Changing a minibinder against the response regulator DivK

The surface covered by the binder combines a helix bearing exposed leucines and acidic side chains, a cluster of aspartates beside it, and a neighboring stretch containing methionine and proline. It belongs to the polar-differentiation response regulator DivK from Planctomycetia, and the sequence used may be just one domain of that protein. All structures and binding effects described here were computed, and none was measured in a laboratory.

The target sequence: MSHTVCCIEDCDLDFELAAEAVRQVAPRAEVLRAISCQEATPLIAEHPPALVLLDLRLPRCNGTDWLHQFSTSGKPLLPDWVVVVVFTTSTSPGDRRDALAAGAKDFVSKPMDPRLYLAAVREVVQTWLN

The starting binder, 78 residues long: SNLSPEEQKNLIKFLRKIIKKLAAAIEKQEKGEKPISAKSRSAYHYFPTFYINEEKDSEAFKDVVKELIDVRAKLAAV

At the start, the binder's first helix laid F14 and I18 against the target helix around L13, while its K17 and K21 formed salt bridges with the target's E16. From the second helix, Y44, Y46, F47 and P48 together covered the target's L13, M112 and P114, and K39 paired with the target's E9, D10 and D55.

The first candidate changed F to L at position 14, where the ring lay against the target's L13, E16 and L17. The predicted change in binding was a large decrease. No reliable bound arrangement emerged, and the starting design was retained. Leucine is also hydrophobic, so the likely shortfall was the size or flat shape of the ring.

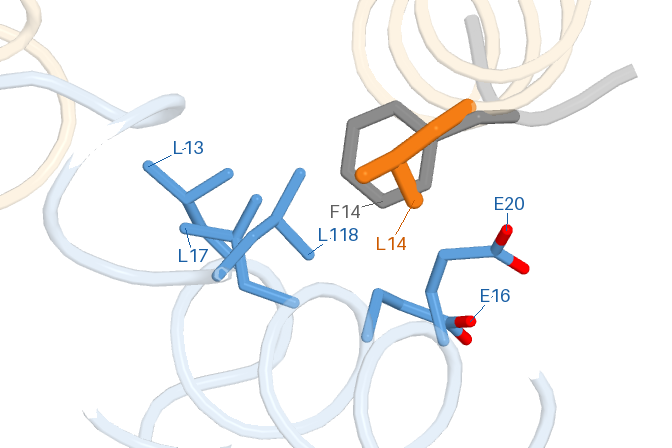
F to L at position 14 near target L13, E16, L17, E20 and L118, with the old side chain gray, the new one orange and target residues blue. In every panel, a dashed line is a polar contact in that particular model; the description keeps to bonds found in a majority of the models.

Next came A to E at position 38, a second-helix residue with no steady contact with the target. In this binder, the change was predicted to improve binding, and it was carried forward. The glutamate made no steady contact either, although the binder's F14 now reached the target's E20. The benefit was presumably indirect.

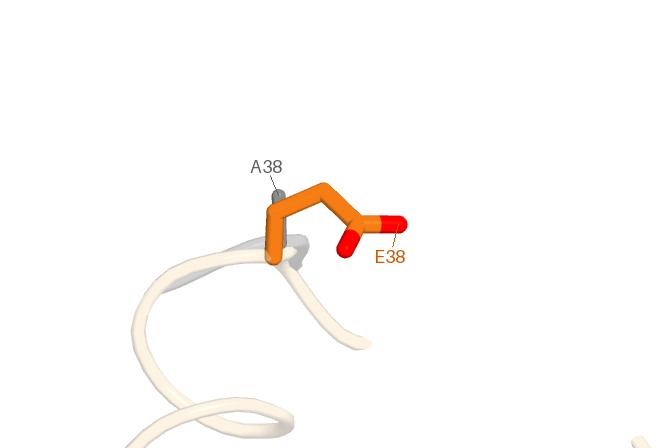
A to E at position 38, with no target residue close enough to draw.

Farther along that helix, E to R at position 54 replaced another residue without a lasting target contact. The modeled complex suggested much tighter binding than for the best design so far, and the arginine was kept. It found no steady partner itself, but the interface shifted. The binder's S40 hydrogen-bonded to the backbone of the target's D12, Y44 settled against D12, and K39 met the target's C11, while K21 left D12 and Y46 left the target's M112. Replacing a negative charge with a positive one may suit this acidic surface, though the local contacts did not explain the gain.

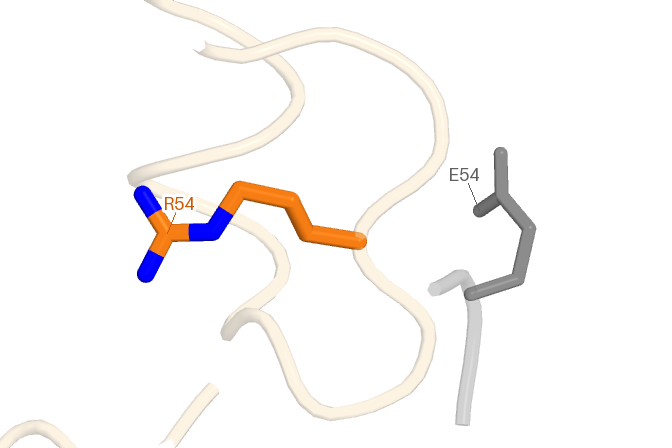
E to R at position 54, with the old binder laid onto the new pose and no target residue close enough to draw.

The following candidate changed P to K at position 35, in a binder loop that made no steady contact there. The predicted effect on binding was essentially nil, and the proline stayed. The lysine found no partner. Its neighbor K34 formed a salt bridge with the target's D12, which apparently added little.

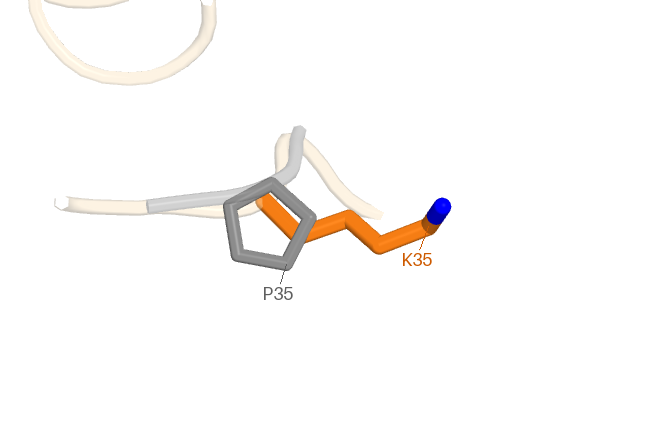
P to K at position 35, with no target residue near enough to show.

E to R at position 30 reversed the charge of a first-helix residue that did not engage the target. This was predicted to leave binding about the same and was not adopted. The arginine also stayed out of contact, so making the binder more positive did not seem to be enough in itself.

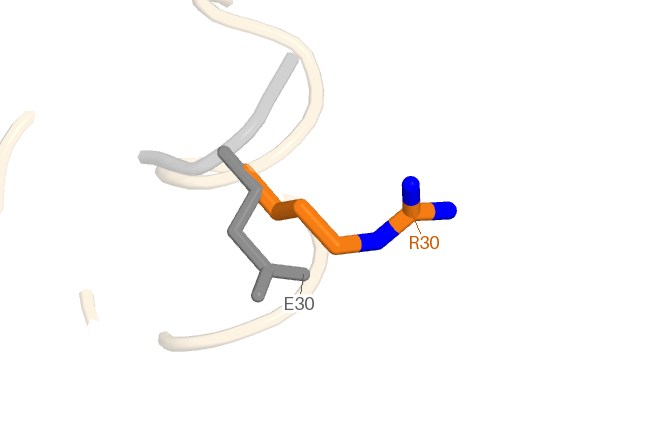
E to R at position 30, with no target residue near enough to show.

Y to P at position 44 replaced a second-helix ring that rested on the target's D12 and L13. Against the best design so far, the model suggested far looser binding, and the tyrosine stayed. The variant could not be placed on the target with confidence. Proline removes the ring and lacks the backbone NH that a helix normally uses, and either could have been responsible.

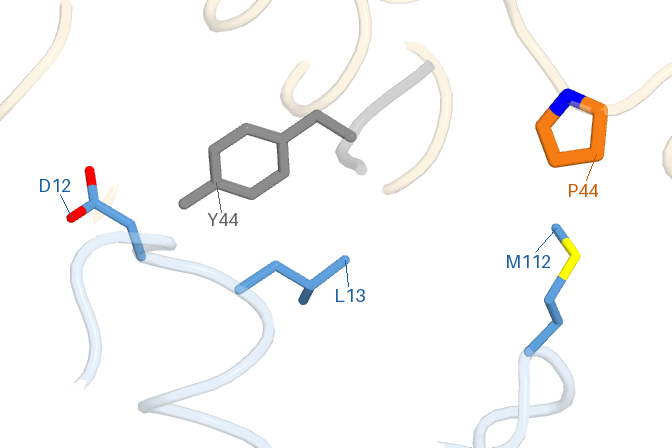
Y to P at position 44 near target D12, L13 and M112, with the variant laid onto the earlier design's pose.

Then came P to L at position 48, where the proline had by now lost its steady contact with the target's P114. The predicted change in binding was an increase, and this candidate became the best design so far. The leucine had no steady contact, but the binder's Y46, F47 and F50 picked up the target's M112, L17 and R115, respectively. Meanwhile F14 lost the target's E16, and K39 lost its salt bridge to E9 and moved away from the target's like-charged K110. Removing a proline may have let the helix present its aromatic side chains better.

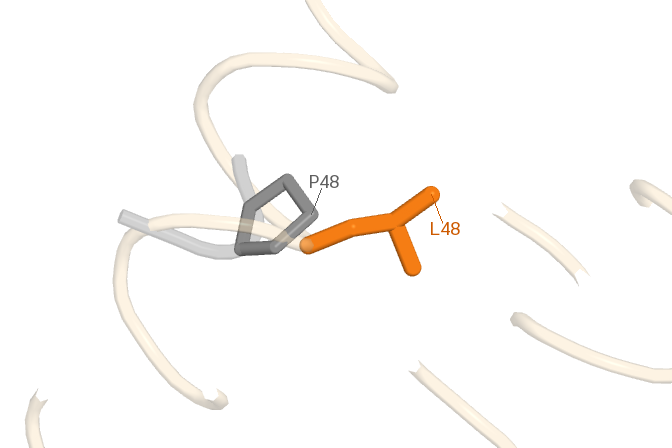
P to L at position 48, with no target residue close enough to draw.

Another candidate changed Y to M at position 44, where the tyrosine still covered the target's D12 and L13. In this binder, methionine was predicted to reduce binding sharply, and it was discarded. It only grazed L13, and the binder's S40 lost its hold on D12, although K39 regained the target's E9. Since methionine is comfortable in helices, the results at this position point to a need for the tyrosine side chain itself.

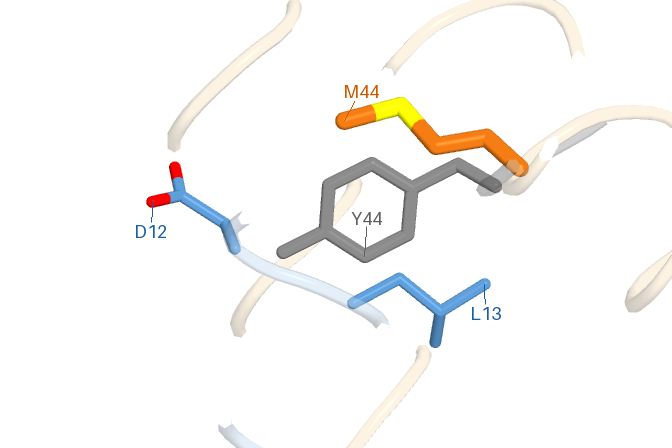
Y to M at position 44 beside target D12 and L13.

A to I at position 43 enlarged a small second-helix residue that sat against the target's L13. The modeled complex suggested looser binding than for the best design so far, so alanine remained. Isoleucine touched the target's C11 as well as L13, and the binder's F14 and K17 regained the target's E16. However, K39 no longer lay against the target's D10 and C11, and S40 lost its hydrogen bond to D12. The branched side chain probably crowded a close-fitting spot.

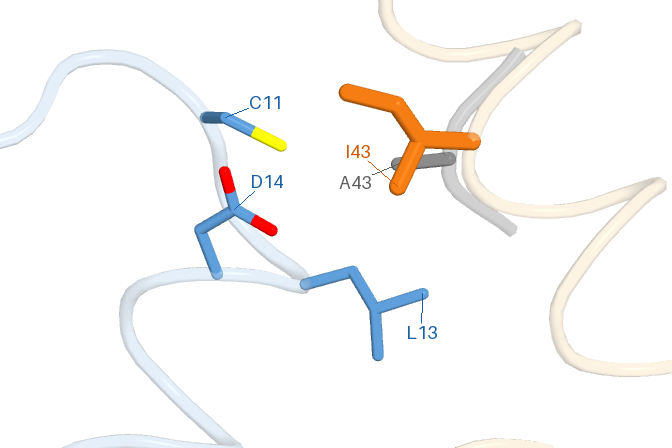
A to I at position 43 beside target C11, L13 and D14.

F to R at position 14 put a charge in place of the ring, which now lay on the target's L17 and E20. The predicted effect was a steep drop in binding, and the change was dropped. No dependable pose was found. Although arginine could in principle pair with the nearby glutamates, this site seemed to want a broad hydrophobic ring, which neither arginine nor leucine supplies.

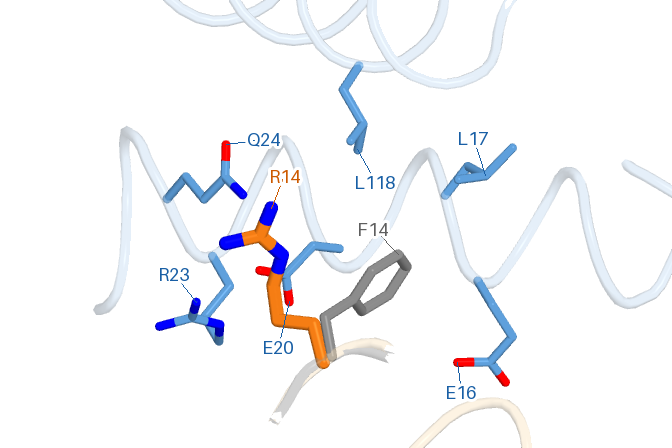
F to R at position 14 near target E16, L17, E20, R23, Q24 and L118, with the variant laid onto the earlier design's pose.

R to A at position 54 trimmed an arginine that had come to rest against the target's R115, despite their like charges. This change was predicted to make little difference to binding and was not kept. Alanine made no steady contact, which suggested that the earlier gain owed more to losing glutamate than to acquiring arginine.

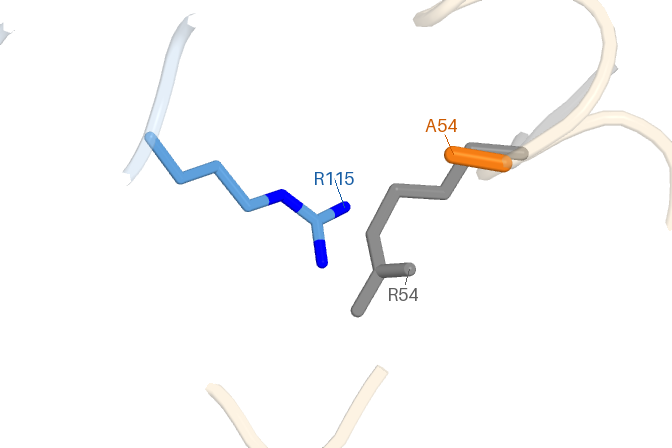
R to A at position 54 near target R115.

Y to F at position 46 removed the hydroxyl from a second-helix ring lying on the target's M112. The model suggested much the same binding as for the best design so far, and tyrosine was retained. Phenylalanine preserved the contact, so the hydroxyl appeared dispensable.

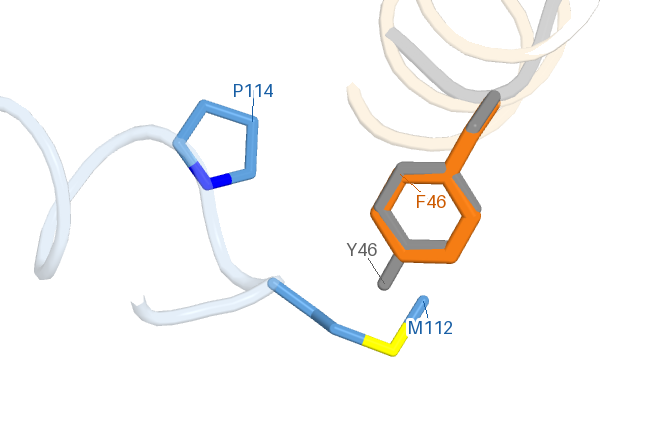
Y to F at position 46 beside target M112 and P114.

With R to L at position 54, a hydrophobic side chain replaced the arginine next to the target's R115. The predicted change in binding was negligible, and arginine stayed. Leucine only brushed R115, again implying that little depended on this contact.

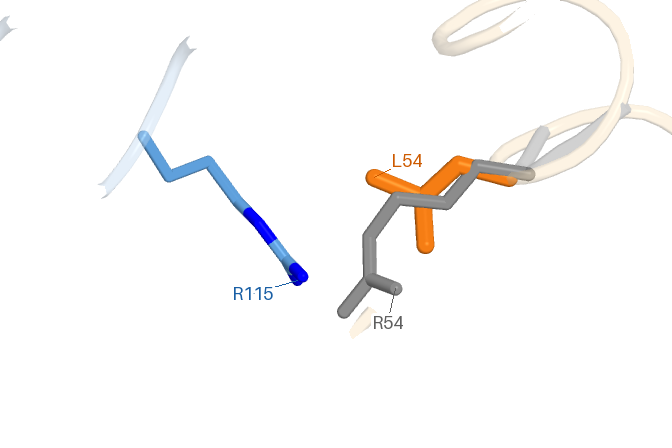
R to L at position 54 near target R115.

L to V at position 48 shortened a residue with no steady target contact. In this binder, valine was not predicted to alter binding appreciably, and leucine was kept. Valine also stayed clear of the target, consistent with the idea that what had helped was the removal of proline.

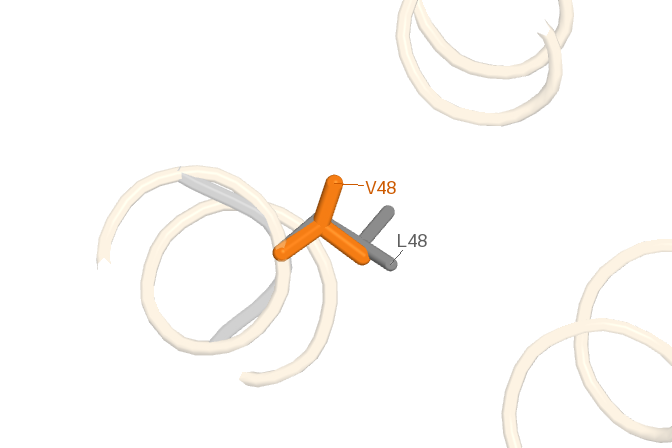
L to V at position 48, with no target residue near enough to show.

S to D at position 40 replaced the second-helix serine that touched the target's D12 and hydrogen-bonded to its backbone. The modeled complex suggested binding on a par with the best design so far, which was left unchanged. Aspartate preserved the hydrogen bond but brought a like charge close to D12. The binder's F14 and K17 gained contact with the target's E16, while Y44 lost D12 and F47 lost the target's L17. These shifts may have roughly canceled.

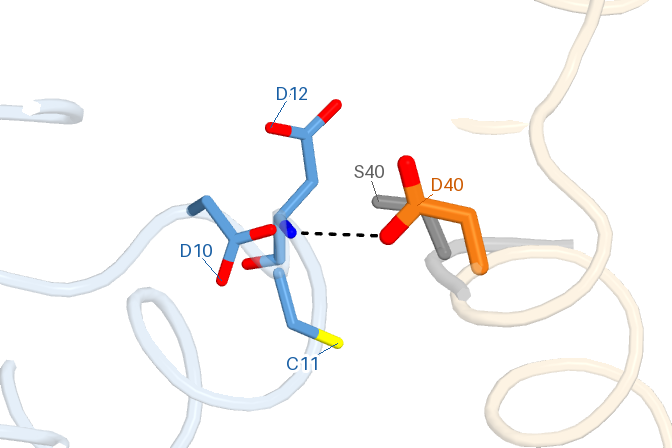
S to D at position 40 beside target D10, C11 and D12.

R to F at position 54 set a ring where arginine met the target's R115. The predicted effect on binding was again close to none, and the change was not adopted. Phenylalanine lay against R115, but even a possible cation-aromatic attraction brought no evident benefit at this tolerant position.

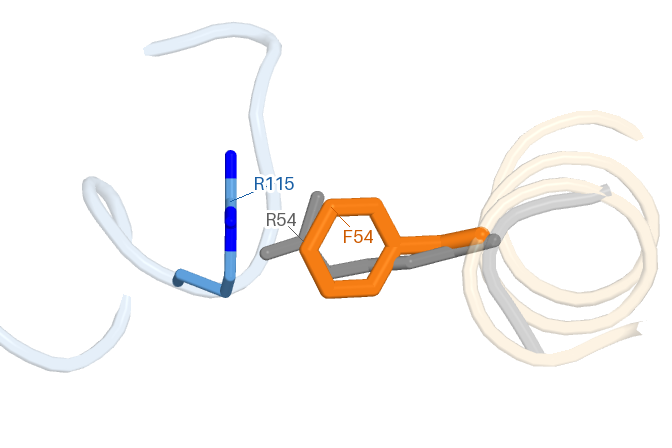
R to F at position 54 near target R115.

I to G at position 18 removed a first-helix side chain that rested on the target's L13 and E16. Glycine was predicted to reduce binding greatly, so isoleucine stayed. The position lost all steady contact, and the binder's S40 sat less closely against the target's D12. Glycine probably left a gap over L13 and may also have destabilized the helix.

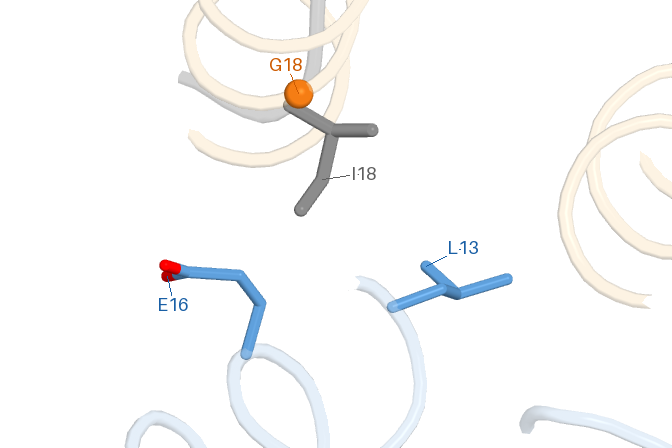
I to G at position 18 beside target L13 and E16.

F to L at position 47 shrank the second-helix ring spanning the target's L13, L17 and P114. The model suggested far weaker binding than for the best design so far, and phenylalanine was retained. Leucine still touched L13 and P114 but missed L17, so it was probably too small to fill the space among them.

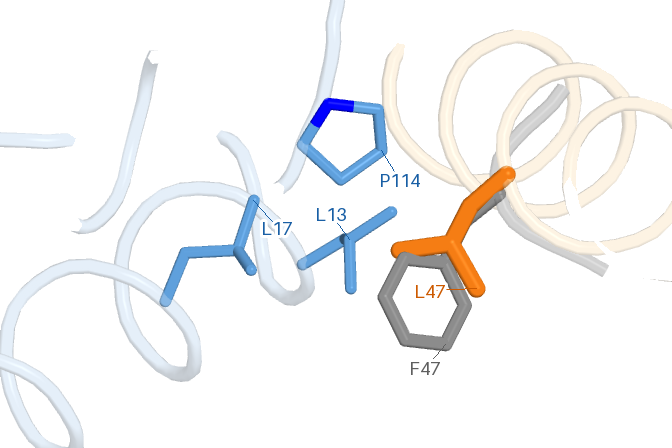
F to L at position 47 beside target L13, L17 and P114.

The best design overall carried A to E at position 38, E to R at position 54 and P to L at position 48. It was predicted to bind far better than the starting design, with a confidently modeled interface.

The final sequence: SNLSPEEQKNLIKFLRKIIKKLAAAIEKQEKGEKPISEKSRSAYHYFLTFYINREKDSEAFKDVVKELIDVRAKLAAV

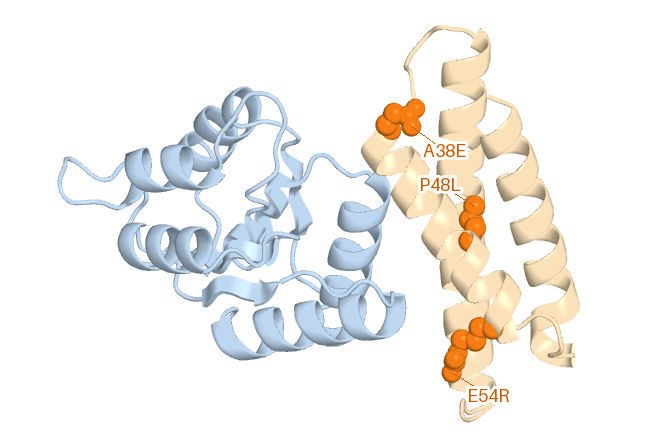
The whole final complex, with the target pale blue, the binder pale orange and the side chains that differ from the start as orange spheres.

The predictions favor a binder that covers the target's L13, L17 and P114 with large, well-fitted side chains: phenylalanine at binder positions 14 and 47, isoleucine at 18 and tyrosine at 44. Beside them, position 43 did better small, position 46 accepted either tyrosine or phenylalanine against M112, and position 40 reached the D12 backbone with either serine or aspartate. The binder's K21 paired with the target's E16, and K39 with D10 and D55, which suits this acidic surface, although neither lysine was tested by substitution. The models argue against shrinking or charging the central hydrophobic residues, adding bulk at 43, or having proline at 44 or 48. They also favor glutamate over alanine at 38 and disfavor it at 54, where arginine, alanine, leucine and phenylalanine served about equally.